# Side-chain chemistry of a nanobody interface on a DUF4224 domain-containing protein

## The site and the starting interface

The target is a DUF4224 domain-containing protein from *Chitiniphilus shinanonensis*. The site is mostly helical and poses a mixed problem: greasy and aromatic residues (I12, W24, F29, F47) lie among basic ones (R8, R27, R54) and acidic ones (E11, E44, E48). A binder has to cover the former without mismatching the latter. All structures and binding effects described here were computed, and none has been tested by experiment.

Target sequence: MIRLDRERLREITGLQQRGAQVRWFKRHFGVELPCDQAGPILTEQAFEALVNKRCGIFAGAEGVQSARPRVHPRSR

Starting nanobody: QVQLQESGGGLVQAGGSLRLSCAASGSTSSITFMGWYRQAPGKQREFVAISSRRSSFYAGSVKGRFTISRDNAKNTVYLQMNSLEPEDTAVYYCNVLNVSSAYWGQGTQVTVSA

Co-folded model of the target and the binder:
């Protein structure tokens, strides 16, 4: 899927600096994203998965992003 | 802390359109995202669309047919659903996220007949 570009990341976070954006995702979604010159590395599909997790859709670890047959004790 | 009221559901023929609305009230100043999920009978609730203040994201199955929009002054999110298919039949739930919590509406039924 398509990686979120600089403009989309700025629109999501309201922040310009890539380090600030990484900290924003940690604060709102509890994830430490890898980062390069363009900012946090995150696809649109992975962002959808983070939102679903916040909404409790992944509560049983039956992943929209994964075809796993059973609940994992720890979320990925 | 946040109360949600959905409206706009109903019965429509395939190819038709509906517009859903969801008004948020209460502690609305901290809302990060507003969006829509849906649940067909016997299926898991699934993502449809979500809006930040300036950006929108869609499930692949609805891209190009559905448009989410947001009126921040009214704390209201809309879902314009065009080119509806029978597979879009579901209860549609409004969803709101702040930094700490998720909130859900009671749902509005959308039924698309062949």
């Amino acid at each position: 899927m398509i990686r979120l570009d600089r403009e989309r990341l700025r629109e999501i976070t309201g922040l310009q600096q890539r380090g600030a954006q990484v900290r924003w995702f940690k604060r709102h979604f509890g994830v430490e994203l890898p980062c390069d010159q363009a900012g946090p590395i995150l696809t649109e599909q992975a962002f959808e998965a983070l939102v679903n997790k916040r909404c409790g859709i992944f509560a049983g670890a039956e992943g929209v992003q994964s075809a796993r047959p059973r609940v994992h004790p720890r979320s990925r | 802390q946040v109360q949600l009221q959905e409206s706009g559901g109903g019965l429509v023929q395939a190819g038709g359109s509906l517009r859903l609305s969801c008004a948020a009230s209460g502690s609305t100043s901290s809302i990060t995202f507003m969006g829509w999920y849906r649940q067909a009978p016997g299926k898991q609730r699934e993502f449809v669309a979500i809006s930040s203040r300036r950006s929108s994201f869609y499930a692949g199955s609805v891209k190009g047919r559905f448009t989410i929009s947001r009126d921040n002054a009214k704390n209201t999110v809309y879902l314009q659903m065009n080119s509806l298919e029978p597979e879009d039949t579901a209860v549609y739930y409004c969803n709101v996220l702040n930094v700490s919590s998720a909130y859900w509406g009671q749902g509005t039924q959308v039924t698309v007949s062949a």

Binder residues are numbered sequentially along the chain shown, not by an antibody scheme. In the starting model, binder F33 (CDR1) and F57 (CDR2) covered the greasy patch, S55 and S56 (CDR2) hydrogen-bonded around target R8 and E11, and CDR3 lay along target R54 and C55. Framework residue K63 formed a salt bridge with target E44.

## CDR3 and CDR2 against the helices

The first mutant combined L97W and N98T in CDR3, and its modelled interaction was far weaker. In the template, L97 packed against target R54 and C55, while the backbone of N98 hydrogen-bonded to R54. The mutant's placement could not be modelled reliably; tryptophan's bulk may have been hard to fit at 97. The template stayed unchanged.

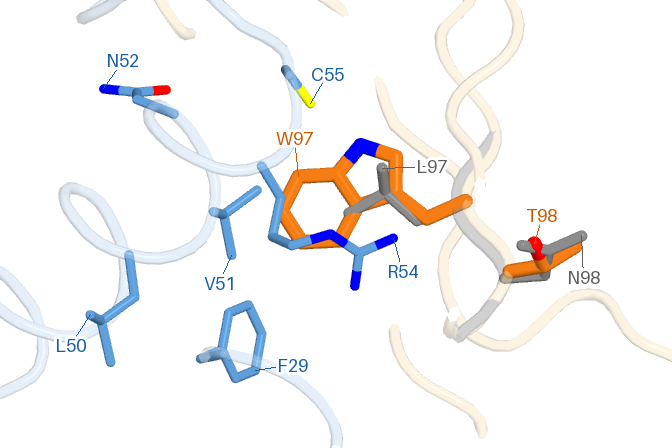
L97W and N98T laid onto the earlier design's pose, old side chains gray and new ones orange, with target residues including R54 and C55 in blue. Throughout, dashed lines are the polar contacts of just the one model drawn; some don't hold up in repeat predictions, and the text doesn't count them.

Next came F57V and A59S in CDR2 with N95Q in CDR3. Computed binding went down sharply. F57 had packed on target R8, I12, E44 and F47, whereas A59 and N95 made only marginal contacts. The new pose was unreliable, and valine may simply be too short to cover this patch. The template was kept.

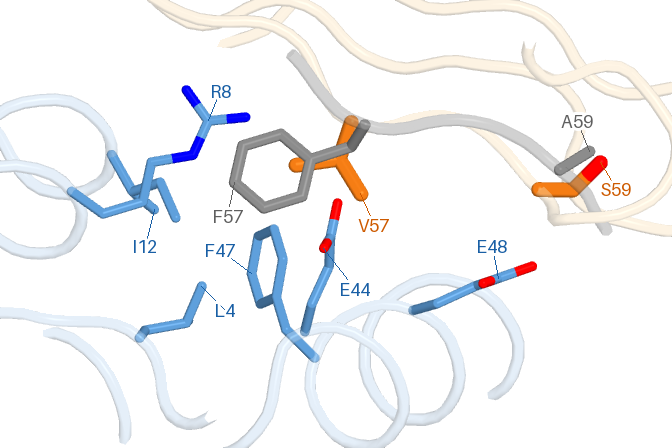
F57V and A59S, with target residues including R8, I12, E44 and F47.

L97V and N98W then altered the same CDR3 pair, and this mutant too was predicted to bind far worse. Again no dependable pose emerged to compare with the template's contacts at R54 and C55. One side chain had shrunk and the other had grown greatly, so the fault cannot be assigned to either. Neither swap was retained.

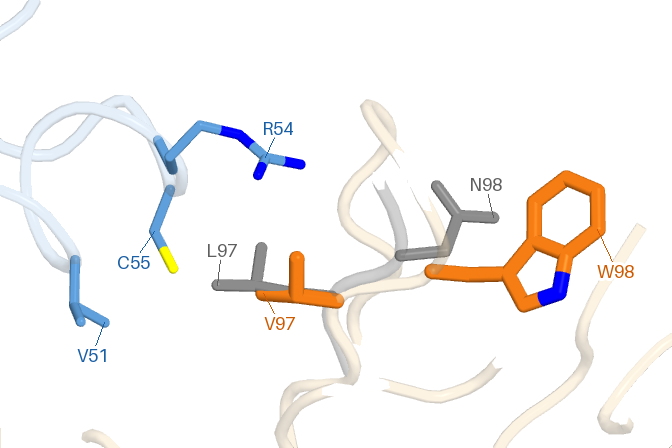
L97V and N98W laid onto the earlier design's pose, with target V51, R54 and C55.

S55D and F57E put two acids into CDR2. The predicted effect was strongly negative. S55 had hydrogen-bonded to target R8 and E11, and F57 had covered greasy residues beside E44. Although the mutant's pose was uncertain, negative charge near the target's own glutamates is a plausible cause. The template did not change.

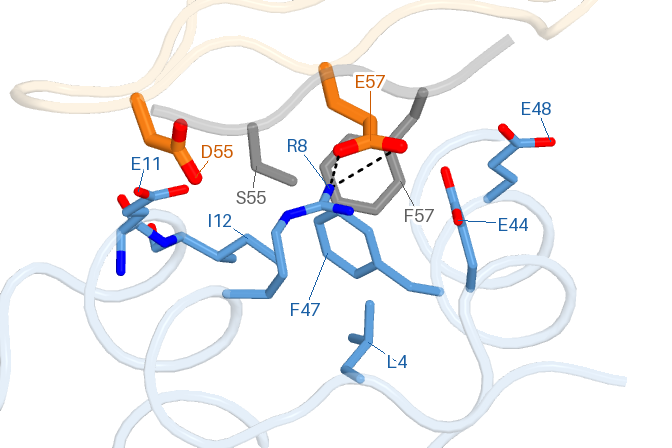
S55D and F57E, with target residues including R8, E11, E44 and F47.

L97R joined S101G in CDR3, and the modelled interaction became much weaker. In the template, L97 packed on target R54 and C55, and the backbone of S101 hydrogen-bonded to R54. No trustworthy arrangement replaced these contacts; an arginine facing target R54 would probably meet like charge. Both swaps were dropped.

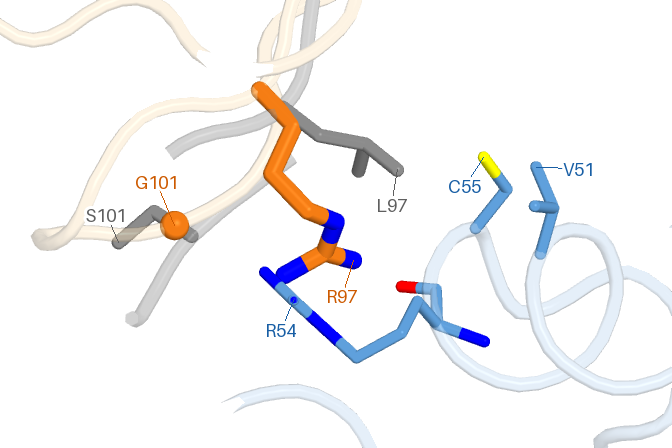
L97R and S101G laid onto the earlier design's pose, with target V51, R54 and C55.

With S52E and S56Y in CDR2, computed binding fell a long way. S52 had sat at the edge of target E11 and I12, and the backbone of S56 had hydrogen-bonded to R8. In the shifted pose, E52 had no lasting partner and Y56 only grazed E11. F33 moved from target F47 to H28, and the K63 salt bridge with E44 was lost. Two larger side chains may have crowded the loop. The template stood.

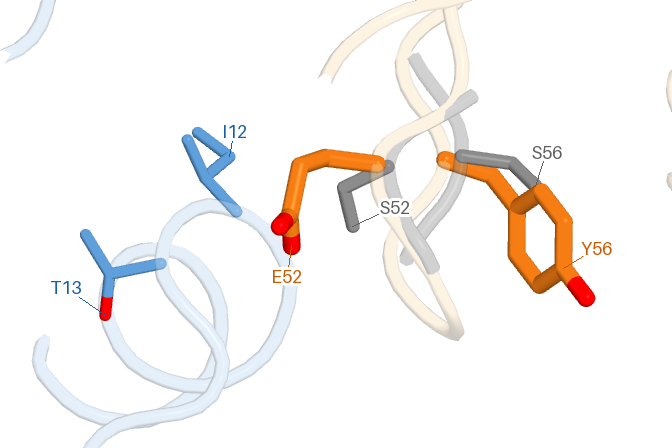
S56Y and S52E, with the old binder laid onto the new pose and target I12 and T13 shown.

R54K (CDR2) and S100E (CDR3) left predicted binding about the same. K54 still packed on target E11, as R54 had, and position 100 stayed at the fringe of target R54. Keeping the positive charge beside E11 probably explains the tolerance at 54. With no gain, the swaps were not carried forward.

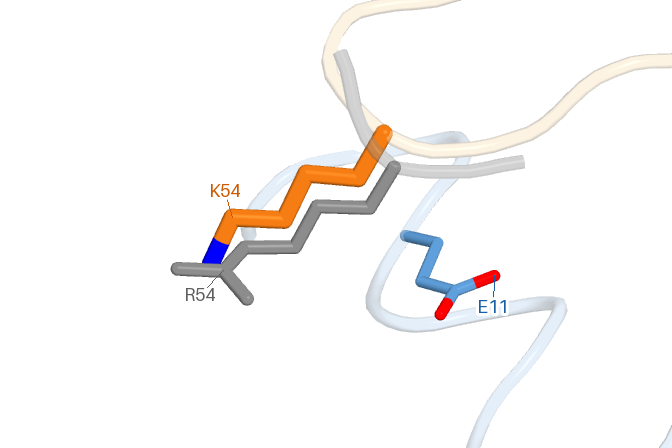
R54K, with target E11.

## CDR1 and the aromatic patch

F33W in CDR1 was paired with S101T in CDR3, and the mutant was predicted to bind far worse. F33 had packed on target W24, F29 and F47; W33 kept W24 and F47 and exchanged F29 for I12. Meanwhile, position 101 lost its backbone hydrogen bond to R54, and K63 lost its salt bridge with E44. Those polar losses may outweigh the retained aromatic packing, but the swaps were not separated. The template remained.

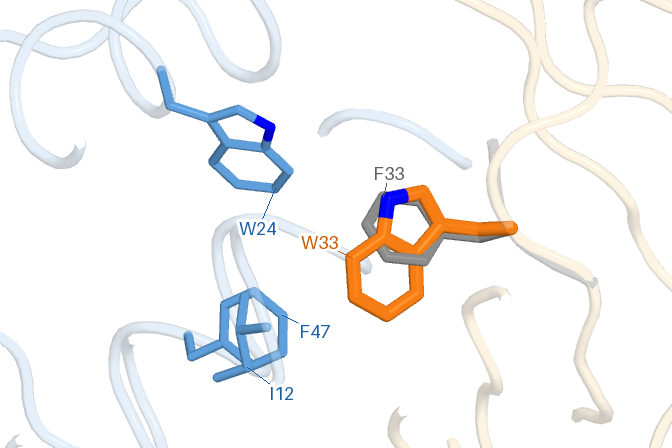
F33W, with the old binder laid onto the new pose and target I12, W24 and F47 shown.

T32S and F33L in CDR1 came with F57L in CDR2. The modelled interaction grew stronger, and all three swaps entered the template. S32 hydrogen-bonded to target H28, which T32 had only brushed. L33 touched its neighbors lightly, and L57 packed on E44 and E48 instead of the wider patch F57 had covered. S52, itself unchanged, now packed on I12 and hydrogen-bonded to its backbone. These new polar contacts may have repaid the lost aromatic packing, though no single swap can claim the gain.

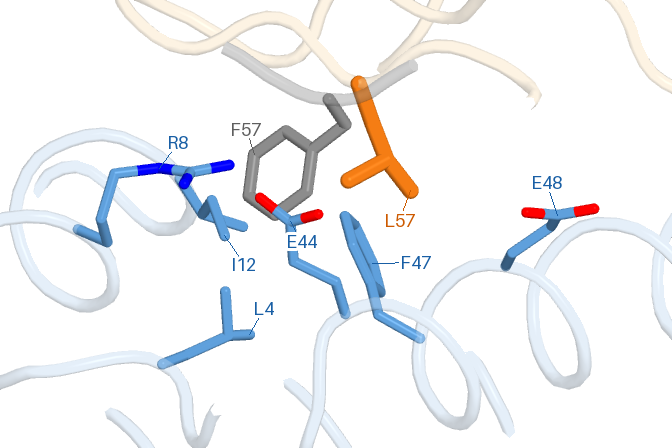
F57L, with target residues including R8, I12, E44, F47 and E48.

L57F restored the phenylalanine, alongside S100N in CDR3, and computed binding went down. F57 regained a broad set of target contacts (L4, R8, I12, E44 and F47), while N100 stayed marginal at R54. More contact did not mean a better prediction, and the contacts do not show why. L57 was kept.

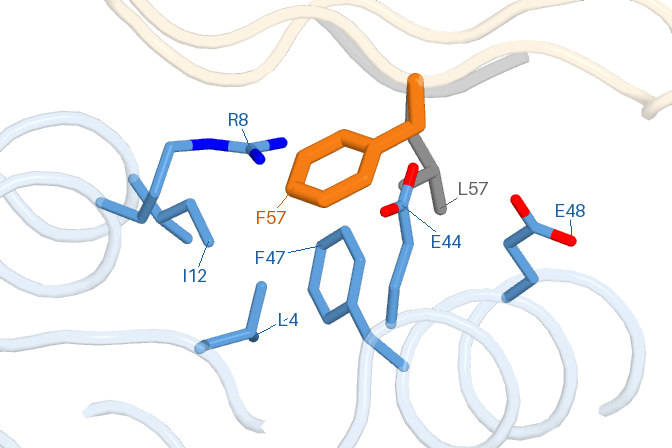
L57F, with target residues including L4, R8, I12, E44 and F47.

## CDR2 and CDR3 around E11, I12 and R54

S52F (CDR2) and S101A (CDR3) gave a mutant with much weaker modelled binding. F52 packed on target E11, I12 and F47 but lost the hydrogen bond that S52's side chain had made to the backbone of I12. R54 of the binder also lost its backbone pairing with E11. A101 kept its backbone bond to target R54. Replacing a small polar group with a large greasy one probably cost more than it gained. The template was unaltered.

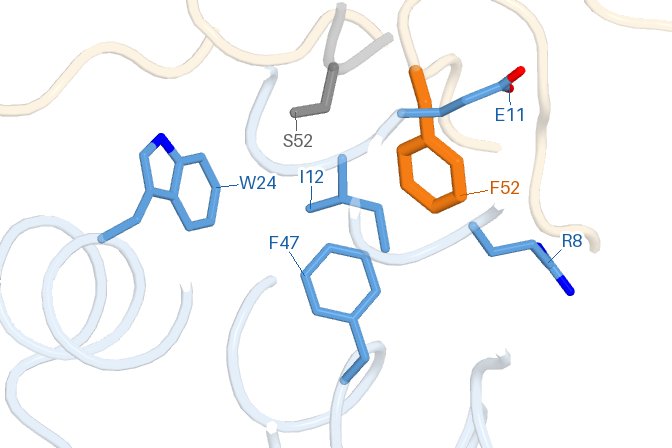
S52F, with target residues including E11, I12 and F47.

S101W and A102V changed adjacent CDR3 residues. This mutant was predicted to bind better and became the template. W101 preserved the backbone hydrogen bond to target R54, V102 packed on R54 where A102 had hardly reached it, and V99 gained packing on R27. L97 gave up its packing on R54 and C55. Valine's larger greasy surface may have helped, but the two swaps arrived together.

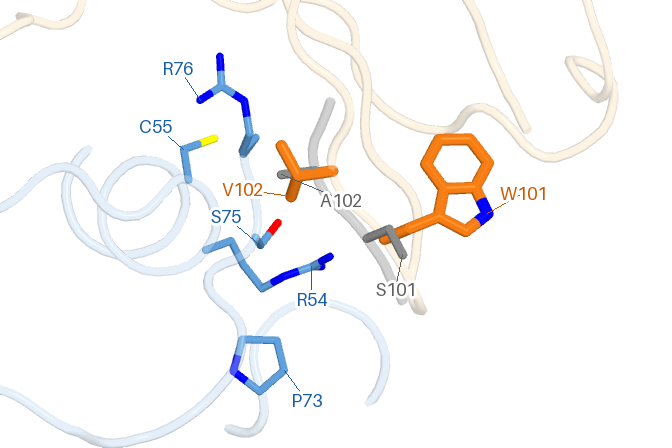
A102V and S101W, with target residues including R54, C55 and R76.

S52N and R54K in CDR2, with Y103F in CDR3, had a negative predicted effect. N52 still packed on target I12 but lost the hydrogen bond to its backbone. K54 packed on E11 without R54's backbone pairing, and F103 lost a slight contact with R76. Fewer polar contacts around E11 and I12 offer a likely reason, shared among the swaps. None was adopted.

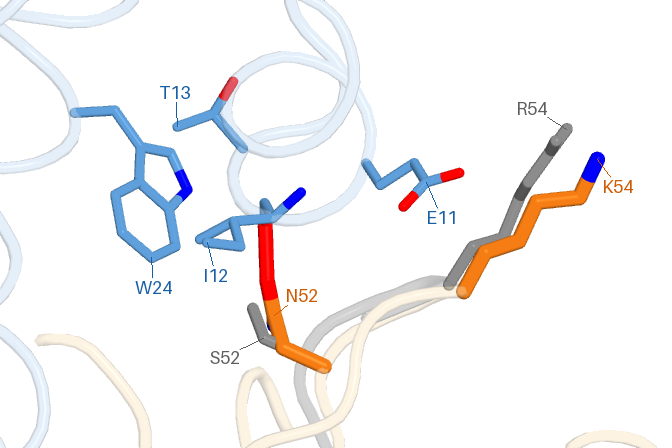
S52N and R54K, with target E11, I12, T13 and W24.

N98T and S100D, both in CDR3, produced essentially no change in computed binding. The backbone of T98 kept the hydrogen bond to target R54 that N98 had made, and D100 remained peripheral. L97 recovered its packing on R54 and C55, while Y37 lost packing on N52. A preserved backbone contact fits the level result. The template was left alone.

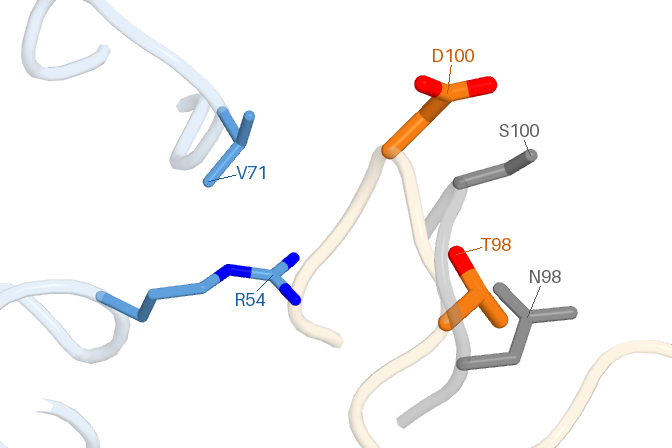
S100D and N98T, with target R54 and V71.

S56P (CDR2) and V102A (CDR3) made the modelled interaction weaker. P56 retained the backbone hydrogen bond to target R8. A102 packed on C55 rather than R54, and binder R54 lost its backbone pairing with E11. Alanine's smaller surface may have contributed, but the proline could have too. S56 and V102 stayed.

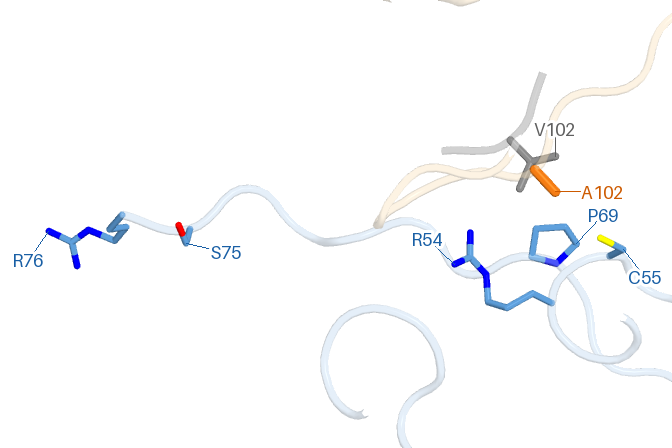
V102A, with target residues including R54, C55 and R76.

## Position 55 beside R8 and E11

S55G in CDR2 was joined by S100D in CDR3. Predicted binding improved, and both swaps were carried forward. S55 had hydrogen-bonded to target R8 and packed on E11 and I12; G55 instead paired backbone to backbone with E11. D100 was as marginal as S100. Lacking a side chain, glycine may let the loop sit closer to E11, although S100D's share is unresolved.

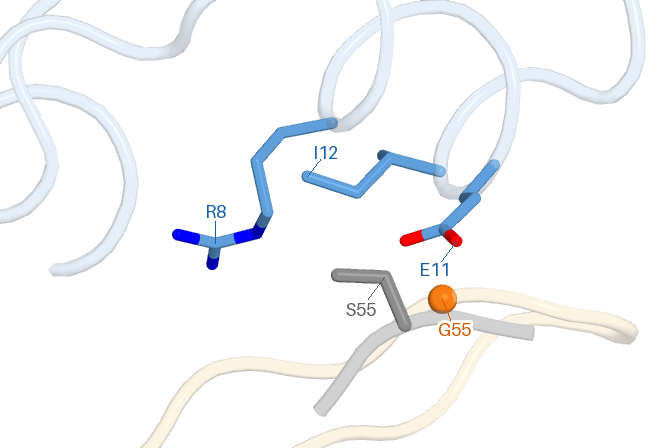
S55G, with target R8, E11 and I12.

G55R (CDR2) and L97V (CDR3) made computed binding drop steeply. R55 formed a salt bridge with target E11 but also lay close to R8, a like charge, and the backbone pairing with E11 was gone. Repulsion from R8 may have offset the new bridge. V97 packed on target R54, so its part is unclear. G55 and L97 were retained.

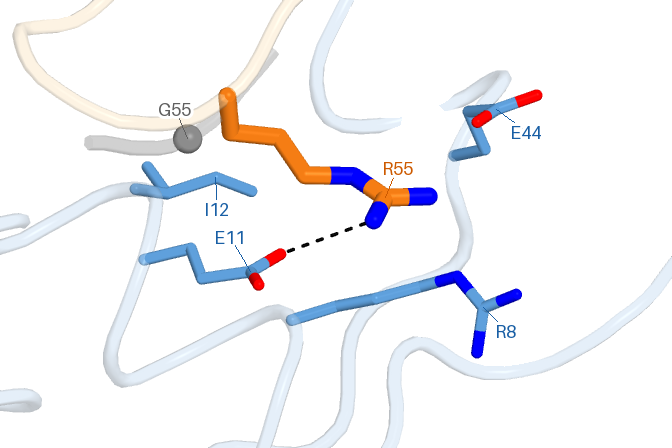
G55R, with target R8, E11, I12 and E44.

G55I (CDR2) and V102K (CDR3) were also predicted to bind far worse. I55 packed on target R8 and I12 in place of G55's backbone pairing with E11, while K102 packed on R54 and C55. A lysine against an arginine is a poor charge match, and either swap could be responsible. The template stood.

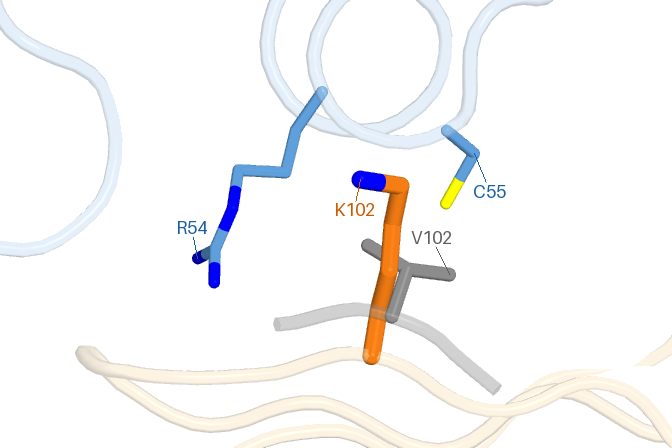
V102K, with target R54 and C55.

## The final design

The best design overall was the S55G and S100D mutant, which also carried T32S, F33L, F57L, S101W and A102V. It was predicted to bind far better than the starting nanobody.

Final nanobody: QVQLQESGGGLVQAGGSLRLSCAASGSTSSISLMGWYRQAPGKQREFVAISSRRGSLYAGSVKGRFTISRDNAKNTVYLQMNSLEPEDTAVYYCNVLNVDWVYWGQGTQVTVSA

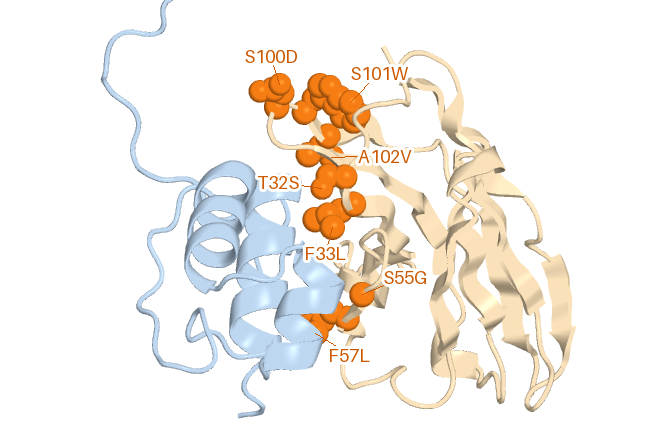
The whole final complex, target pale blue and binder pale orange, with side chains that differ from the start as orange spheres.

## What this target wants from a binder

The predictions favor small residues in CDR2 facing target R8, E11 and I12. Position 52 suits serine, whose side chain reaches backbone on the target helix; glutamate, phenylalanine and asparagine all appeared in weaker mutants. Position 55 suits glycine, while aspartate, arginine and isoleucine accompanied large predicted losses. Position 54 should stay basic to face E11, with arginine the safer choice.

Around the greasy patch, leucine at 33 and 57 is favored over larger aromatics, and valine or glutamate at 57 is best avoided. In CDR3, the backbone contacts with target R54 deserve protection. Valine at 102 looks better than alanine or lysine, and tryptophan at 101 is acceptable. Leucine at 97 is worth keeping, since every mutant that replaced it fared far worse. Position 100 is peripheral and tolerates acids. K63 should remain available to target E44.

Most swaps were modelled in combination, so these preferences are guides to single positions, not proofs. The broader lesson is that added packing did not reliably improve the prediction: small side chains, well-placed polar contacts and compatible charge mattered at least as much.